Scientist: How does a nanobody grip a site that mixes greasy side chains with arginines, polar loops and a proline-rich stretch? The target is an HNH domain-containing protein from Methanocorpusculum, possibly just one domain of it.

Target sequence: MVFTEDVVKNAFDRVNGYCQVCGKKLVYANRGSVQGRGGWDARHIKPVIEGGKDEVRNCMIVCMGCFDKPAPVRSENPPPARPEGLHFGERRK

Starting nanobody: QLQLVESGGGLVQPGGSLRLSCEASGFALSNLTGGWYRQAPGKQRELVAFITRTDFTNYADSVKGRFTISRDNAKNTVYLQMNSLRPEDTAIYYCAAFTLRGGEVYSYWGKGTPVTVSS

Here is the predicted structure of the unmutated complex.
Amino acid sequence: MVFTEDVVKNAFDRVNGYCQVCGKKLVYANRGSVQGRGGWDARHIKPVIEGGKDEVRNCMIVCMGCFDKPAPVRSENPPPARPEGLHFGERRK
Amino acid sequence: QLQLVESGGGLVQPGGSLRLSCEASGFALSNLTGGWYRQAPGKQRELVAFITRTDFTNYADSVKGRFTISRDNAKNTVYLQMNSLRPEDTAIYYCAAFTLRGGEVYSYWGKGTPVTVSS
Repeated sequence: MVFTEDVVKNAFDRVNGYCQVCGKKLVYANRGSVQGRGGWDARHIKPVIEGGKDEVRNCMIVCMGCFDKPAPVRSENPPPARPEGLHFGERRK
Repeated sequence: QLQLVESGGGLVQPGGSLRLSCEASGFALSNLTGGWYRQAPGKQRELVAFITRTDFTNYADSVKGRFTISRDNAKNTVYLQMNSLRPEDTAIYYCAAFTLRGGEVYSYWGKGTPVTVSS
């Protein structure tokens, strides 16, 4: 499943063209570009294999620099957990 | 136990103010993007504001100039100050936290706090 262009455009406009991870200003025409200034792409907040839909509310806009980060560093999070049940958007709102 | 808990919602008259709080338990917000979403009756949930780990903030056009998102890492809490409230701001407000690690999105969601703006 992939986001339609309308969904991606709406999501990009809702974040005013800024990366949701780091705040970098993005260039709409450079979606998928690693070499262009302000390159970015879209990701599902809830993964498709876990039932995530191709909708604006499930569309995260992220600069290419944030995709290319090395494997995650253990942070100041408490003992270990990435909670397996929570990352799917979980608590059922 | 890992959770986000919202508080501060309620009933307020048009023109009024509310401050929402979202406290994380079991994990730190300092390296995550915090956000507020809202869902009005009969509508899809929409992004209201987010704050990145570097304290960059962004807002939906409908709330710019009226709402302010902030974070206090020492209290592990994200806030939404809502001023000049209008009836169309009536919704359930959800706190979220998310990041990208190794190309995958990780997200946490609260259960929501209701806000009603009405005479």

Colleague: Every structure and binding change here is a computational prediction, not an experimental observation. Residues are numbered sequentially along each chain, not by an antibody scheme.

Scientist: Is the T52H mutant, in CDR2, a stronger or weaker binder than the start?

Colleague: Far weaker, by prediction, so the start remains the running best. The threonine rests against target V21 and C22, while the mutant has no reliable placement. Perhaps a ring is too bulky beside that loop.

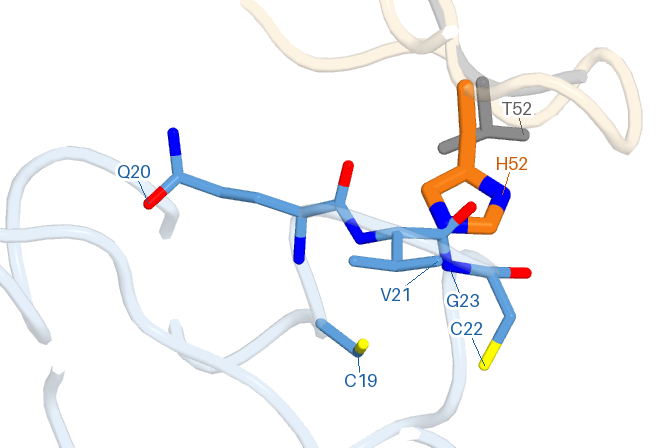
T52H laid onto the earlier pose, with the old side chain gray, the new one orange and target residues C19 to G23 blue. In every panel, a dashed line is a polar contact in that particular model; the text goes by what most predictions agree on, which may be fewer bonds.

Scientist: Can V105F, in CDR3, out-bind the running best?

Colleague: No, it is predicted to fall short. Valine nestles against target R43, I45 and M60. Phenylalanine is also hydrophobic, so size or shape may be the trouble, though its position is uncertain.

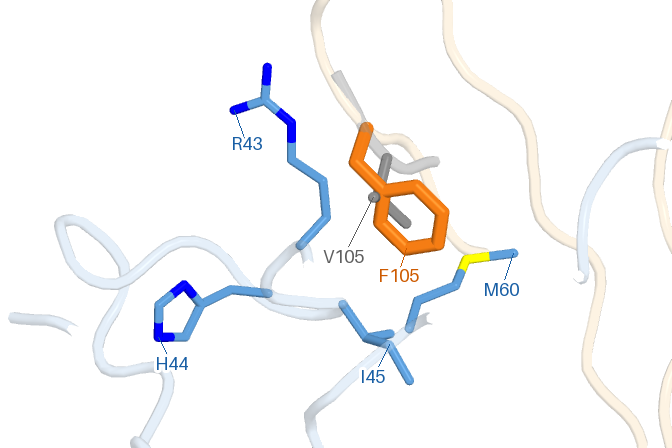
V105F beside target R43, H44, I45 and M60.

Scientist: Does binding rise with T52M plus G103Y in CDR3?

Colleague: No, predicted binding falls sharply. T52 lies against target V21 and C22, and G103 only grazes target R43. Both replacements add bulk, but with no trustworthy pose and neither made alone, the blame can't be assigned.

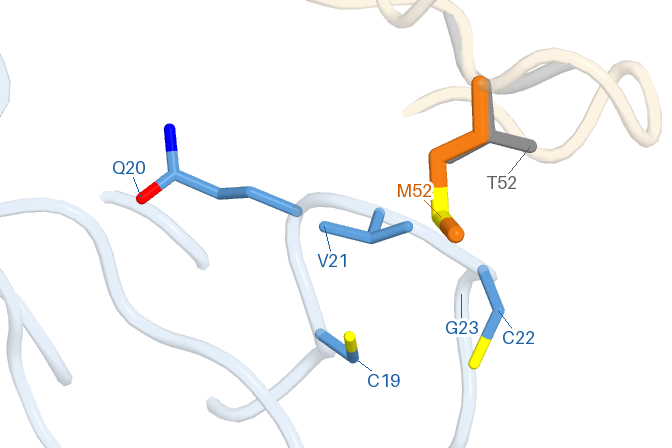
T52M laid onto the earlier pose, near target C19 to G23.

Scientist: L100S, in CDR3: keep or toss?

Colleague: Toss; modelled binding worsens. Leucine leans on F67 in a target helix. The mutant's pose is unresolved, but small, polar serine probably can't replace that greasy contact.

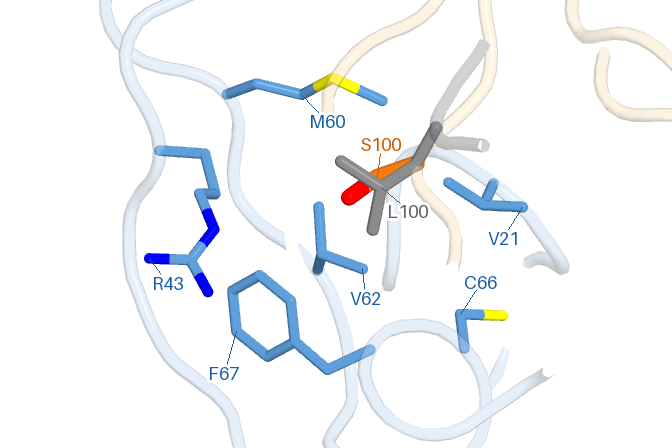
L100S with target V21, V62, C66 and F67.

Scientist: Is L100K stronger or weaker than the running best?

Colleague: Much weaker in the prediction, with no dependable pose. Lysine offers a long chain, but may bring a charge to where leucine meets the ring of target F67, and burying charge is costly.

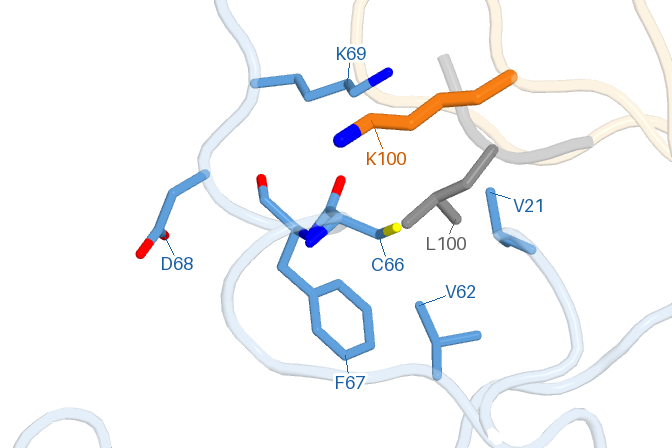
L100K laid onto the earlier pose, near target C66, F67, D68 and K69.

Scientist: Can T52L out-bind the running best?

Colleague: No, its computed binding is weaker. Leucine might seem a natural partner for target V21 and C22, yet the mutant can't be placed with confidence. As with histidine, I suspect there is little room beyond what threonine fills.

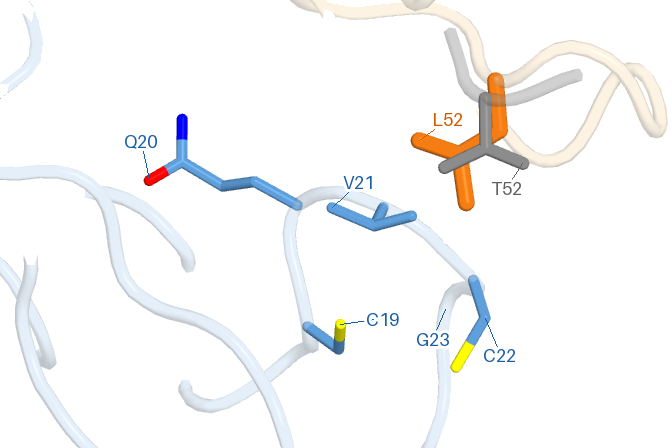
T52L beside target Q20, V21 and C22.

Scientist: Does binding rise after N31R, in CDR1?

Colleague: No, it is predicted to stay flat, so N31 remains. Asparagine hydrogen-bonds to target E76, whereas arginine only brushes S75 and E76. Opposite charges nearby don't guarantee a salt bridge.

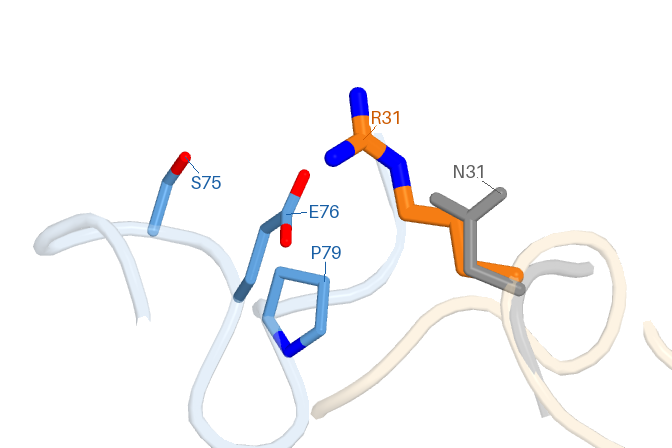
N31R with target S75, E76 and P79.

Scientist: L100D: keep or toss?

Colleague: Toss; expected binding worsens, and the pose is uncertain. Aspartate branches like leucine but is shorter and charged. Taken with serine and lysine, this suggests that target F67 prefers a nonpolar neighbour.

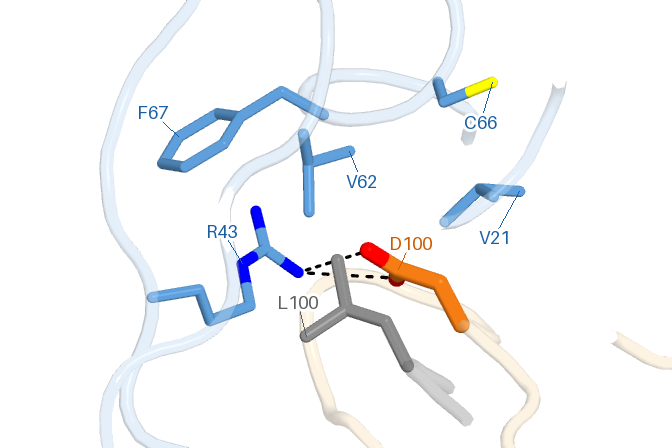
L100D near target R43, V62, C66 and F67.

Scientist: Is the R53Y mutant, in CDR2, stronger or weaker?

Colleague: Stronger, as modelled, and it becomes the running best. Arginine merely skims target V21, C22 and K69, while tyrosine settles against V21 and C22. A neutral ring plausibly suits that nonpolar patch better. The gain comes although binder F27 loses its contact with target P78, and binder N31 its hydrogen bond to target E76.

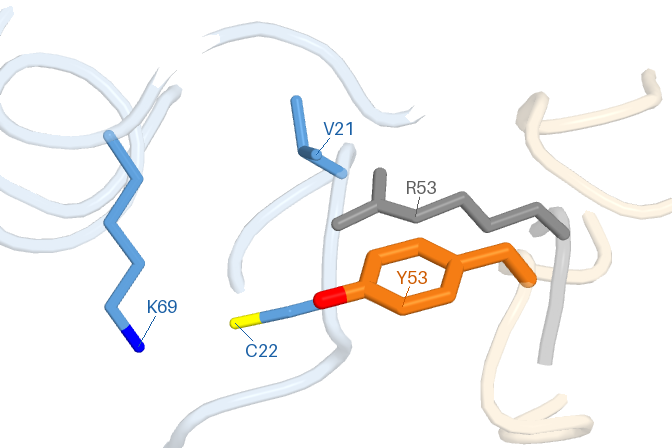
R53Y beside target V21, C22 and K69.

Scientist: With Y53 carried forward, can F50S, in CDR2, out-bind the running best?

Colleague: No, it is predicted to fall far short. Phenylalanine covers target V15 and Q20. No convincing pose emerges with serine, which presumably leaves a gap in place of the ring.

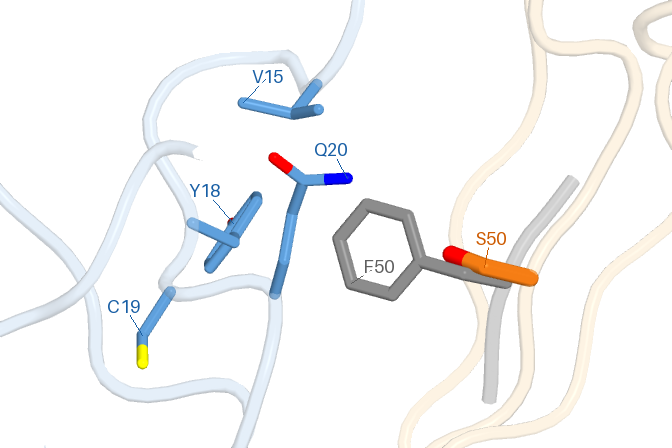
F50S with target V15, Y18, C19 and Q20.

Scientist: Does binding rise after A28L, in CDR1?

Colleague: No, computed binding stays level, so A28 remains. In the running best, alanine scarcely reaches target N77, and leucine makes fuller contact. However, binder R45 now sits near target R57, and repulsion between them might offset any benefit.

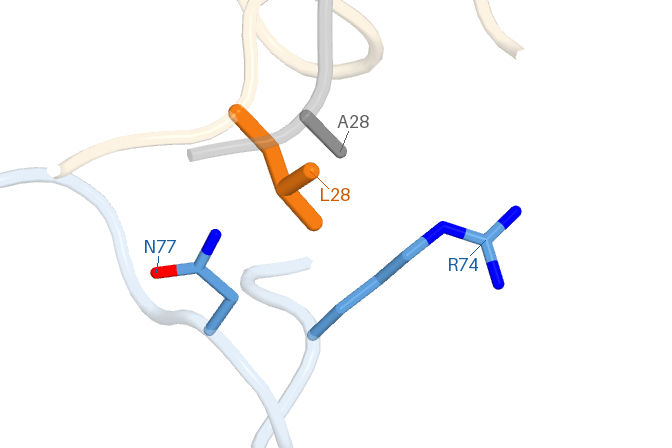
A28L near target R74 and N77.

Scientist: F56Y, in CDR2: keep or toss?

Colleague: Toss; predicted binding worsens. Phenylalanine lies against target Y18 and G23, but tyrosine retains only G23. Its hydroxyl may force the ring to move. A new contact between binder W109 and target L86 apparently doesn't compensate.

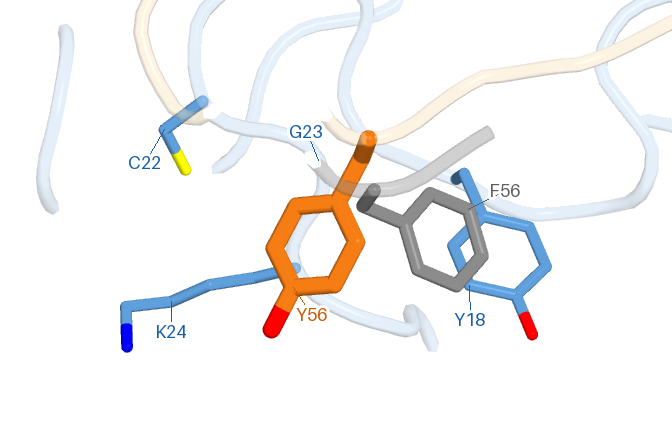
F56Y beside target Y18, C22, G23 and K24.

Scientist: Is the mutant with T33S in CDR1 and N58F in CDR2 stronger or weaker?

Colleague: Weaker, by prediction. Position 33 moves its hydrogen bond from the backbone of target Q20 to that of V21. Binder N58 hydrogen-bonds to target N16 and the V15 backbone, whereas phenylalanine simply rests on V15 and Q20. Binder F50 also loses target V15, and binder Y59 loses its backbone hydrogen bond to target N16. Breaking that polar network is a plausible cause, but neither mutation is isolated.

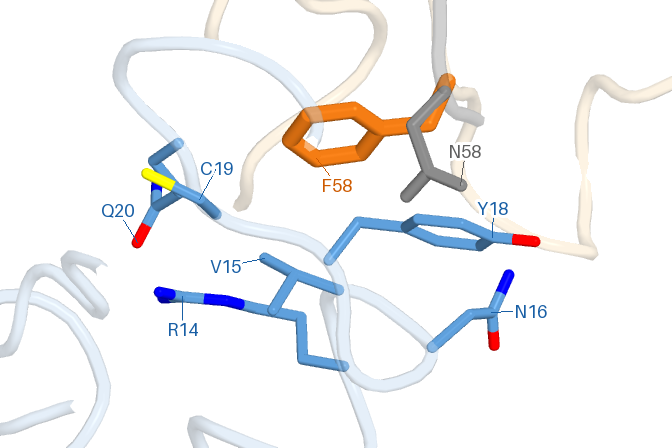
N58F with target V15, N16, Y18 and Q20.

Scientist: Can A28E with T52V out-bind the running best?

Colleague: No, the prediction is a tie, and neither is kept. Glutamate trades alanine's faint contact with target N77 for faint ones with R74 and S75. Valine preserves threonine's contacts with target V21 and C22 and adds Q20. Its similar shape fits the idea of limited room at position 52, although the paired mutations could mask each other.

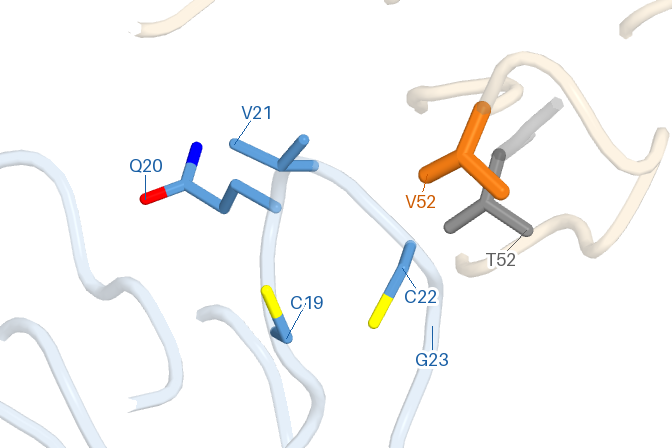
T52V beside target Q20, V21 and C22.

Scientist: Does binding rise after F98L, in CDR3?

Colleague: Yes, modelled binding rises, making this the running best. Both side chains sit against target I45 and M60, so the contacts don't explain the gain. The smaller leucine may just fit more comfortably.

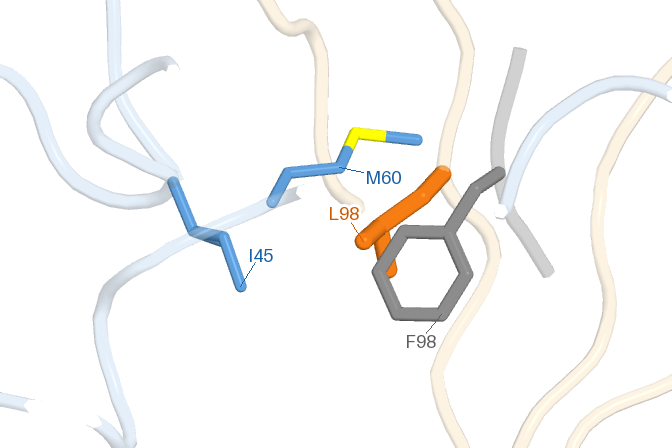
F98L with target I45 and M60.

Scientist: A28I plus E104S in CDR3: keep or toss?

Colleague: Keep; predicted binding improves. Alanine hardly meets target N77, while isoleucine presses against E76. Position 104 has no consistent target contact before or after. The pose shifts, with binder R101 gaining contact with target P70 and binder Y108 leaving target P80. Either mutation, or both, could be responsible.

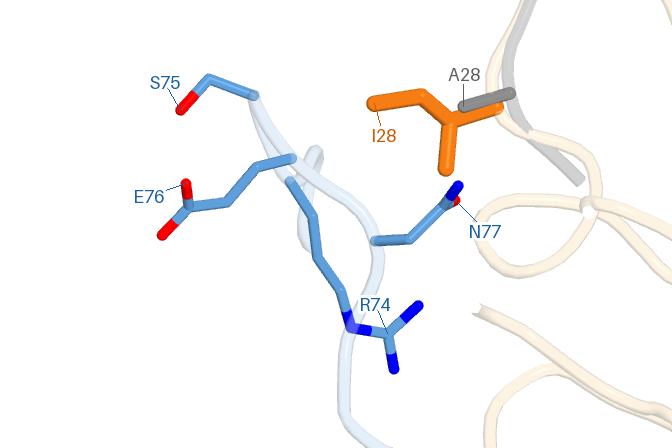
A28I, with the old binder laid onto the new pose, near target R74 to N77.

Scientist: Which design is best overall?

Colleague: The one carrying A28I, R53Y, F98L and E104S. It is predicted to bind far better than the start, and its interface is modelled with confidence.

Final sequence: QLQLVESGGGLVQPGGSLRLSCEASGFILSNLTGGWYRQAPGKQRELVAFITYTDFTNYADSVKGRFTISRDNAKNTVYLQMNSLRPEDTAIYYCAALTLRGGSVYSYWGKGTPVTVSS

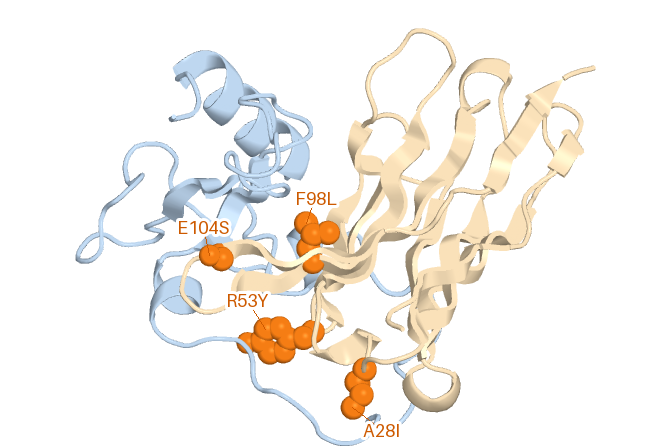
The whole final complex, with the target pale blue, the binder pale orange and side chains that differ from the start as orange spheres.

Scientist: So what does this target want from a binder?

Colleague: The predictions favor nonpolar contacts of well-matched size. In CDR2, that means phenylalanine at 50 against target V15 and Q20, phenylalanine at 56 against Y18 and G23, and tyrosine at 53 against V21 and C22, beside a compact threonine, or perhaps valine, at 52. In CDR3, they favor leucine at 98 and valine at 105 against target I45 and M60, and leucine at 100 against F67.

Hydrogen bonds accompany that packing: binder T33 to the target Q20 backbone, binder N58 and the Y59 backbone to target N16, and, in the final pose, binder S30 and N31 to target R74. Binder I28 and S104 are supported only as a pair.

The predictions argue against extra bulk at binder positions 52 and 105, polar or charged side chains at 100, serine at 50, an added hydroxyl at 56, and combining T33S with N58F.